# Interface substitutions in an antibody Fv designed against MntR

The target was the transcriptional regulator MntR: MAESGETYLETILVMKERRKNGLVRAVDVANELKLSKPSVSRGLGLLKDKEYIQIGLAGDIEFTAEGRKLAESIFMRHQYLTVFFRHVAKVPLDVAETDACRIEHVISEKTMNGIINFLKEKEII

The starting Fv, numbered sequentially along each chain, was: VH: QITLKESGPTLVKPTQTLTLTCTVSGFSLTLTSINWIRQPPGKALEWLGVINVDDNTRYNAAFMSRLTITKDNSKNQVVLTMNNMDPVDTATYYCAREGSPEVDPDWYYWGQGTLVTVSS VL: DIQMTQSPSSLSASVGDRVTITCKASQDILDQVAWYQQKPGKAPKLLIYDANKLETGVPDRFSGSGYGTDFTFTISSLQPEDIATYFCQQLLYFPGTFGQGTKLEIK

Modelled complex:
């Protein structure tokens, strides 16, 4: 998955969790990421072609089962990287969150699993 | 819109197993952790344990031998099981959602609580 | 386990007074302190998280400060509806321990 595709999936997930009715459209994603709507629409088209999302009749974005699982795994990486930086690097929460956001899309799955296993072994999580 | 509601028996006899269910609404269990906390009458709050987004659990060492937390994401339920109940376990039991700074750092929501009395 | 030593255990003050409650952690917990208000028969309500951040919908007369081991919770101008028990909680390490509480009464 390209880094920009992971960002879109995570953003859609977070926005749906925030909103009472869960409706998220391309314009909402564009506003959240401060990107042009045409650029976001092209990225969403790629995610649709990969069968991670569907676009409903009202223009609303919905996850497929596979797309939701992928988005949730990306969000979990963000959460546990934040914990790792807090406990190991001893930085304030806002620094840990910022740094987690910066690396969560580029870190390999094997490295992330190693970090998660370390956190469990040390009883941090 | 976010709610957590504890349900289960209000009276349990000594040595019996307590099973409490936390039913959640307005958020996804796949994105947040659920904590169980209890408060004996007139006493301080005691943290019991947590179940994380990846089903990893941690328990307070004082209760570890008799405590199990499970969840069913599709039913929006988190279940607390506590074996070998004793009168000292009489308390109000709460489930609580811990917010995520990225999604909503302001959402530390508690259920209303359910009083469980352990007596003969 | 990390001990959260909260003081005072009870406090009586007049409407309009500035109220200060403290918690000391037995080891460094960074800024990972929450403060709760609990009224009789009700679940605790979060007021302050991350030591100094105000929960949404909480009046700005409530505030918190501290880092490391020493934390302070303040009500700048006490109101009649602030009668409650107040608790701190550390959230960095398992188990997430609570202070014993401060019962606040209005004179």
């Amino acid at each position: 998955m390209a880094e920009s595709g992971e960002t879109y999936l995570e953003t859609i997930l977070v926005m749906k969790e925030r909103r009472k009715n869960g409706l998220v459209r391309a314009v909402d994603v564009a506003n959240e990421l401060k990107l042009s709507k045409p650029s976001v629409s092209r990225g969403l088209g790629l995610l649709k072609d990969k069968e991670y999302i569907q676009i409903g009749l009202a223009g609303d974005i919905e996850f497929t089962a596979e797309g939701r699982k992928l988005a949730e795994s990306i969000f979990m990486r963000h959460q546990y990287l934040t914990v790792f930086f807090r406990h190991v690097a001893k930085v304030p929460l806002d620094v840990a969150e910022t740094d987690a956001c910066r690396i969560e899309h580029v870190i390999s799955e094997k490295t992330m699993n190693g970090i998660i296993n370390f956190l469990k072994e040390k009883e941090i999580i | 819109q976010i709610t957590l509601k504890e349900s289960g028996p209000t009276l349990v006899k000594p040595t019996q197993t307590l099973t409490l269910t936390c039913t959640v609404s307005g958020f996804s269990l796949t994105l947040t952790s659920i904590n169980w906390i209890r408060q004996p009458p007139g006493k301080a709050l005691e943290w019991l344990g947590v179940i994380n987004v990846d089903d990893n659990t941690r328990y307070n060492a004082a209760f570890m031998s008799r405590l199990t937390i499970t969840k069913d994401n599709s039913k929006n339920q988190v279940v607390l099981t506590m074996n070998n109940m004793d009168p000292v376990d009489t308390a109000t039991y709460y489930c609580a959602r811990e917010g995520s700074p990225e999604v909503d750092p302001d959402w530390y929501y508690w259920g209303q609580g359910t009083l469980v009395t352990v007596s003969s | 386990d990390i001990q959260m030593t909260q003081s005072p255990s009870s406090l009586s003050a007049s409407v309009g007074d500035r109220v200060t409650i403290t918690c000391k952690a037995s080891q460094d917990i960074l800024d990972q302190v929450a403060w709760y208000q609990q009224k009789p028969g009700k679940a605790p309500k979060l007021l302050i998280y991350d030591a100094n951040k105000l929960e949404t919908g909480v009046p700005d007369r409530f505030s918190g400060s501290g880092y490391g081991t020493d934390f302070t919770f303040t009500i700048s101008s006490l109101q009649p509806e602030d009668i409650a028990t107040y608790f701190c909680q550390q959230l960095l390490y398992f188990p997430g321990t609570f202070g014993q509480g401060t019962k606040l009464e209005i004179k």

All structures and binding outcomes described here were predictions, with no experimental measurement behind them.

## 1. Heavy 101, light 32 and light 92

The predicted effect of asparagine in place of heavy Pro101, tyrosine in place of light Gln32 and histidine in place of light Leu92 was a reduction in binding. Light Gln32 had rested against target Arg86, and light Leu92 against target His87. The variant could not be placed reliably, and the starting design remained the incumbent.

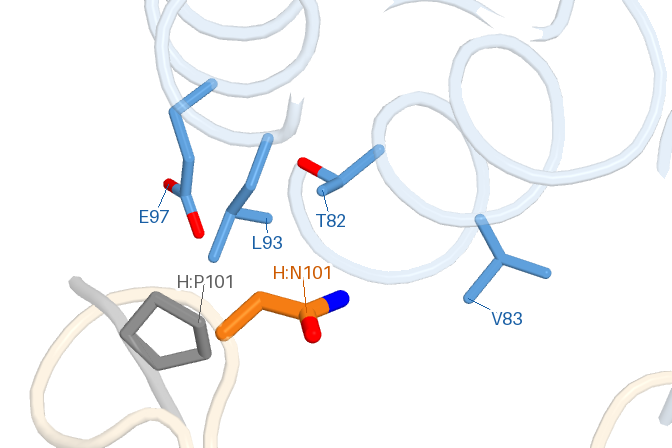
Asparagine (orange) in place of heavy Pro101 (gray), with target Thr82, Val83, Leu93 and Glu97 (blue). Only one of the repeated predictions is pictured each time, with dashes for its possible hydrogen bonds; the text follows the consensus of the predictions, so the two can differ.

## 2. Heavy 28, light 32 and light 93

Arginine in place of heavy Ser28, tyrosine in place of light Gln32 and glutamate in place of light Tyr93 were detrimental to modelled binding. The serine had hydrogen-bonded to target Glu17 and Arg68, and light Tyr93 to target Lys90. A long cation may have suited the serine's site poorly, but no dependable complex emerged to show this.

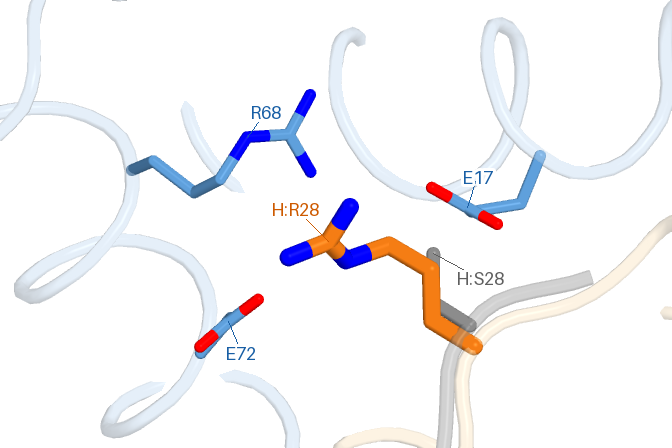
Arginine in place of heavy Ser28, with target Glu17, Arg68 and Glu72.

## 3. Heavy 54 and light 30

With tyrosine in place of heavy Asp54 and tryptophan in place of light Leu30, binding would probably be compromised. The aspartate had formed a salt bridge with target Lys120 and a hydrogen bond with target Tyr80, while the leucine only grazed the target. How the bulky rings would sit remained uncertain.

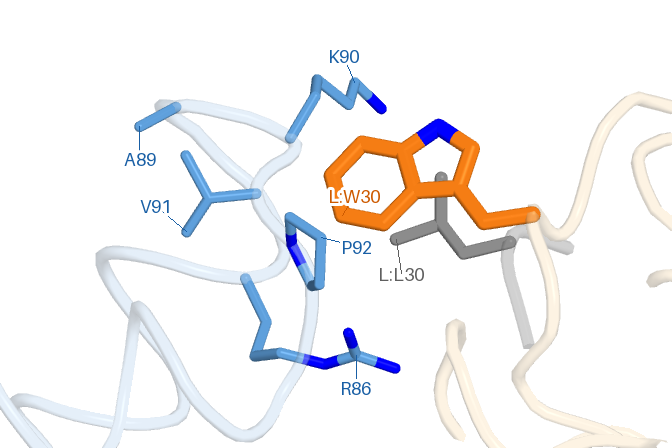
Tryptophan in place of light Leu30, overlaid on the incumbent's pose, with target Arg86, Lys90 and Val91.

## 4. Heavy 52 and heavy 100

Isoleucine in place of heavy Asn52 and threonine in place of heavy Ser100 reduced predicted binding. The asparagine had only brushed target Tyr80 and Ile125, and the serine target Phe75. These marginal contacts did not explain the loss, and the variant had no trustworthy bound model.

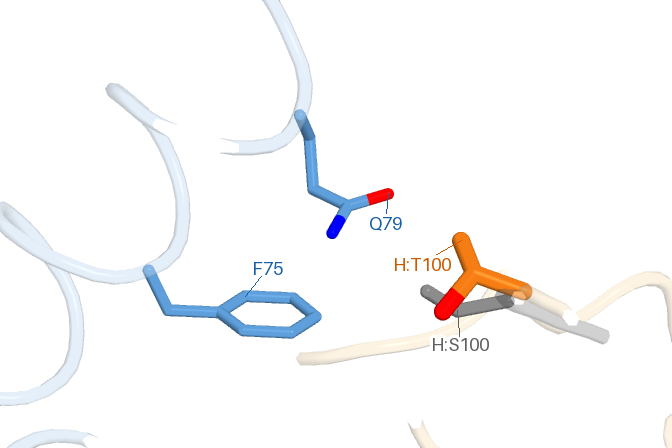
Threonine in place of heavy Ser100, with target Phe75 and Gln79.

## 5. Light 30 and light 94

For computed binding, glutamine in place of light Leu30 and tyrosine in place of light Phe94 were detrimental. The phenylalanine had lain against target Ile124 and Ile125. An added hydroxyl may have been unwelcome on that nonpolar surface, although the geometry was unresolved and neither substitution was tested alone.

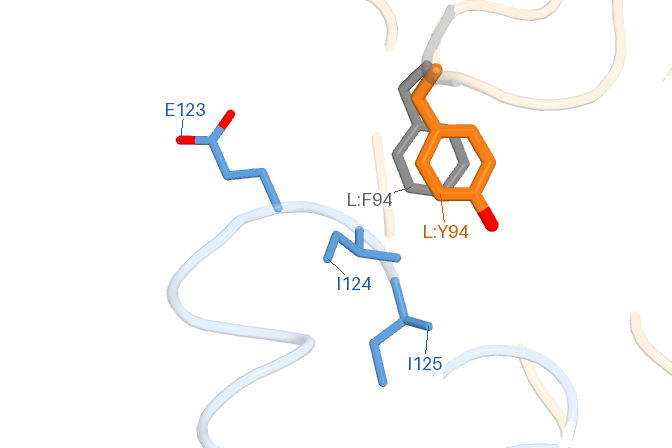
Tyrosine in place of light Phe94, overlaid on the incumbent's pose, with target Glu123, Ile124 and Ile125.

## 6. Heavy 107, light 32 and light 93

With arginine in place of heavy Trp107, leucine in place of light Gln32 and isoleucine in place of light Tyr93, binding was predicted to improve greatly. Light Leu32 kept the packing against target Arg86 and extended it to His87. Light Ile93 exchanged the tyrosine's contacts with target His87 and Lys90 for packing against Glu123 and Ile124. Heavy Arg107 merely grazed target Leu93, where the tryptophan had made no steady contact.

Elsewhere, light Asp50 gained a salt bridge to target Arg86 and light Phe94 a backbone hydrogen bond to target Glu123, while heavy Asp54 lost its hold on target Met76 and Tyr80. The aliphatic side chains may have seated the light chain better, but no single substitution could be credited. This variant became the incumbent.

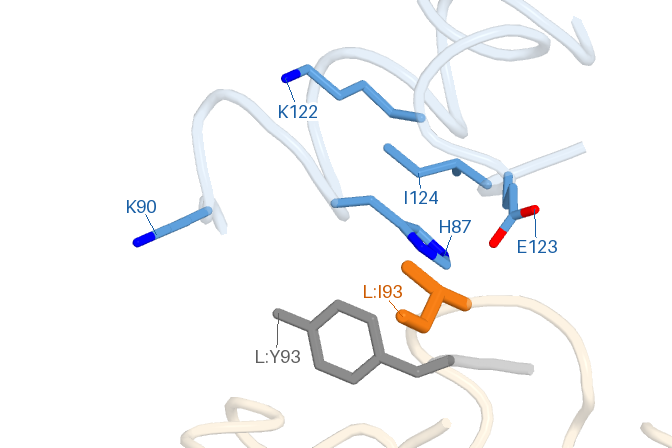
Isoleucine in place of light Tyr93, with target His87, Lys90, Glu123 and Ile124.

## 7. Heavy 54, light 91 and light 93

The computed effect of arginine in place of heavy Asp54, histidine in place of light Leu91 and phenylalanine in place of light Ile93 was a large reduction in binding. No reliable complex was obtained. Arginine may have repelled target Lys120, the aspartate's partner, and phenylalanine may have fitted poorly beside target Glu123 and Ile124.

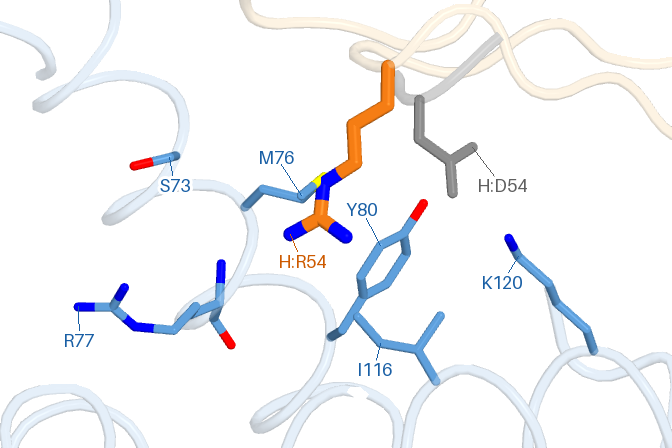
Arginine in place of heavy Asp54, overlaid on the incumbent's pose, with target Met76, Arg77, Tyr80 and Lys120.

## 8. Heavy 54 and heavy 101

Leucine in place of heavy Asp54 and isoleucine in place of heavy Pro101 were beneficial for predicted binding. The leucine traded the salt bridge with target Lys120 for packing against Tyr80, while the isoleucine, like the proline, lay against target Leu93. Heavy Ser100 gained a hydrogen bond to target Gln79, although heavy Glu102 approached the like-charged target Glu10. Nonpolar contact plausibly outweighed the electrostatic costs, and both substitutions were carried forward.

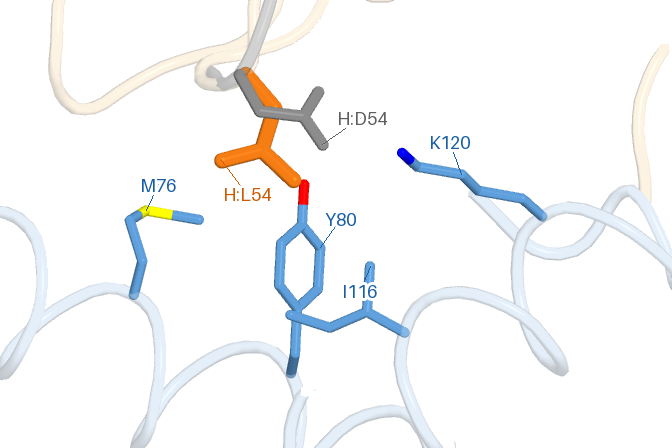
Leucine in place of heavy Asp54, with target Met76, Tyr80, Ile116 and Lys120.

## 9. Heavy 31 and heavy 102

With aspartate in place of heavy Leu31 and proline in place of heavy Glu102, binding would probably be severely compromised. The leucine had nestled among target Leu13, Glu17, Glu72 and Phe75, a nonpolar and acidic setting likely to disfavor aspartate. The glutamate had hydrogen-bonded to target Gln79 and, through its backbone, to Arg18. Proline may have distorted that loop, although the variant's placement was uncertain.

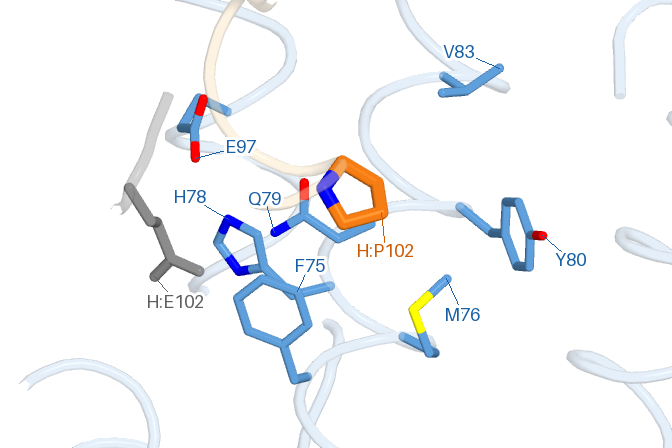
Proline in place of heavy Glu102, overlaid on the incumbent's pose, with target Phe75, His78 and Gln79.

## 10. Light 94

The modelled effect of leucine in place of light Phe94 was an improvement in binding. Leucine retained the backbone hydrogen bond with target Glu123 and the packing against Ile125, but relinquished Ile124. Heavy Leu54 meanwhile gained contact with target Met76, and heavy Asn56 with target Lys120, suggesting that the smaller side chain let the Fv settle more closely. The variant became the incumbent.

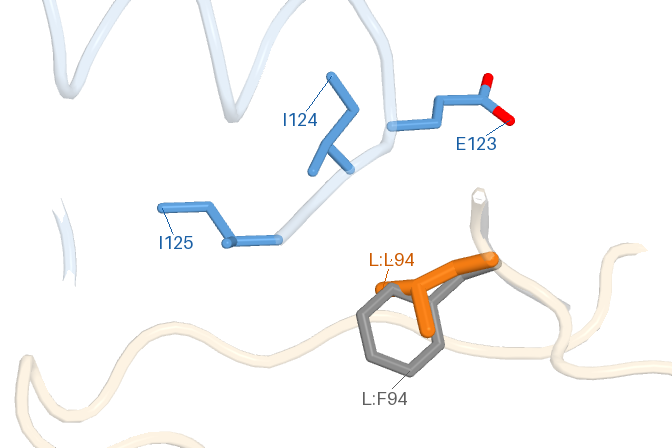
Leucine in place of light Phe94, with target Glu123, Ile124 and Ile125.

## 11. Light 92 and light 94

Phenylalanine in place of light Leu92 and valine in place of light Leu94 were detrimental to expected binding. Phenylalanine preserved the contacts with target His87. Valine kept the backbone bond to target Glu123 but lost Ile125, perhaps being too short. The heavy chain also lost packing against target Glu72, Met76 and Tyr80, which gains such as a salt bridge from heavy Asp106 to target Arg86 apparently did not offset.

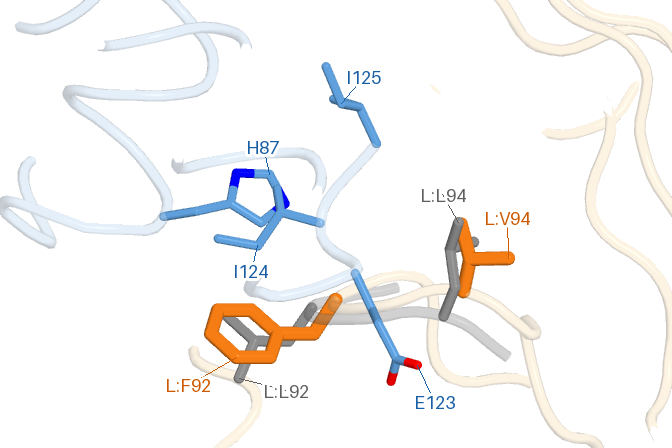
Valine in place of light Leu94 and phenylalanine in place of light Leu92, with target His87, Glu123 and Ile125.

## 12. Heavy 31, heavy 101 and light 31

With aspartate in place of heavy Leu31, glycine in place of heavy Ile101 and asparagine in place of light Asp31, binding would probably be greatly weakened. No credible complex resulted. The substitutions removed the leucine beside target Leu13 and Phe75, the isoleucine against target Thr82, Leu93 and Glu97, and a charge paired with target Arg86. Any of these could have mattered.

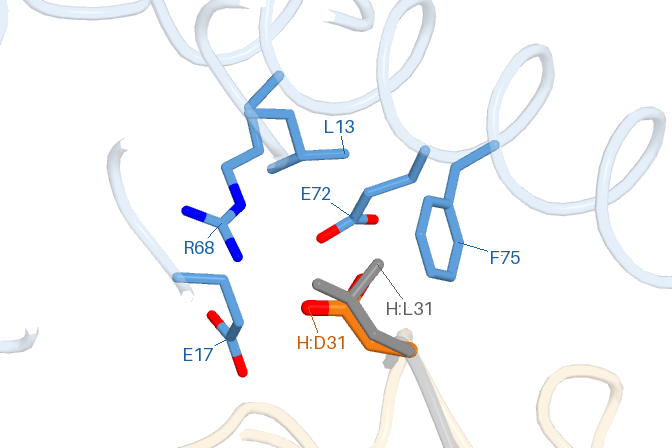
Aspartate in place of heavy Leu31, overlaid on the incumbent's pose, with target Leu13, Glu17, Glu72 and Phe75.

## 13. Heavy 54, heavy 102 and light 96

Against the incumbent, glutamate in place of heavy Leu54, tyrosine in place of heavy Glu102 and threonine in place of light Gly96 reduced predicted binding. Heavy Glu54 only skimmed target Lys120, whereas leucine had packed against Met76, Tyr80 and Ile116. The tyrosine removed a negative charge near target Glu10 and Glu97 and hydrogen-bonded to Glu10, but lost the bonds to target Arg18 and Gln79. The threonine, like the glycine, made no persistent contact. The lost packing and bonds may have outweighed the relief of repulsion.

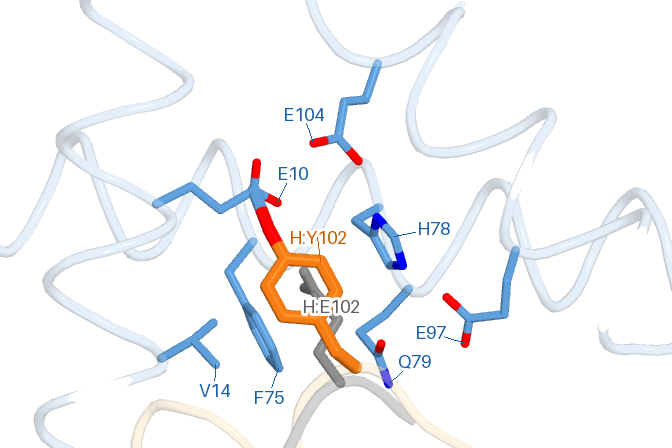
Tyrosine in place of heavy Glu102, with target Glu10, Val14, Phe75 and His78.

## 14. Heavy 101, heavy 102 and light 31

Serine in place of heavy Ile101, glycine in place of heavy Glu102 and asparagine in place of light Asp31 were strongly detrimental to modelled binding. The bound arrangement was unresolved. The smaller loop residues presumably forfeited packing against target Val14, Phe75, His78 and Leu93, and neutral asparagine could not sustain the salt bridge to target Arg86.

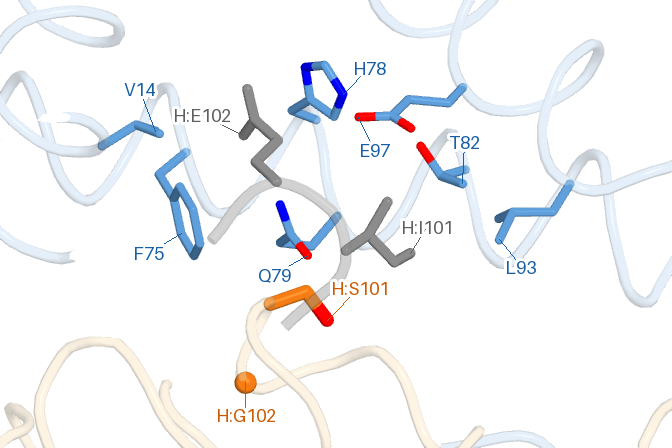
Glycine in place of heavy Glu102 and serine in place of heavy Ile101, overlaid on the incumbent's pose, with target Phe75, His78 and Leu93.

## The resulting design and the preferences of MntR

The best design was variant 10, predicted to bind far better than the start. It carried heavy Leu54, Ile101 and Arg107 with light Leu32, Ile93 and Leu94.

Its sequence was: VH: QITLKESGPTLVKPTQTLTLTCTVSGFSLTLTSINWIRQPPGKALEWLGVINVLDNTRYNAAFMSRLTITKDNSKNQVVLTMNNMDPVDTATYYCAREGSIEVDPDRYYWGQGTLVTVSS VL: DIQMTQSPSSLSASVGDRVTITCKASQDILDLVAWYQQKPGKAPKLLIYDANKLETGVPDRFSGSGYGTDFTFTISSLQPEDIATYFCQQLLILPGTFGQGTKLEIK

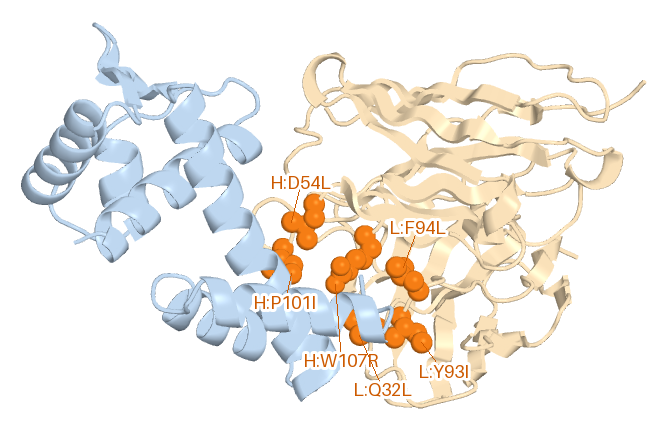
The final complex, with the target pale blue, the binder pale orange and side chains that differ from the start as orange spheres.

The predictions favored aliphatic side chains against the target's helices: heavy Leu31 at target Leu13 and Phe75, heavy Leu54 at target Met76, Tyr80 and Ile116, heavy Ile101 at target Leu93, and light Leu32 and Leu92 at target His87. Against target Ile125 in the terminal loop, they favored leucine at light 94, the only preference isolated by a single substitution.

Polar contacts complemented this packing. Light Asp31 and Asp50 paired with target Arg86, heavy Arg58 paired with target Glu123, and heavy Ser28, Thr30 and Glu102 supplied hydrogen bonds. On the evidence of combined substitutions, the predictions disfavored charge at heavy 31 or 54, small residues at heavy 101 and 102, loss of the acid at light 31, and tyrosine at light 32 or 94.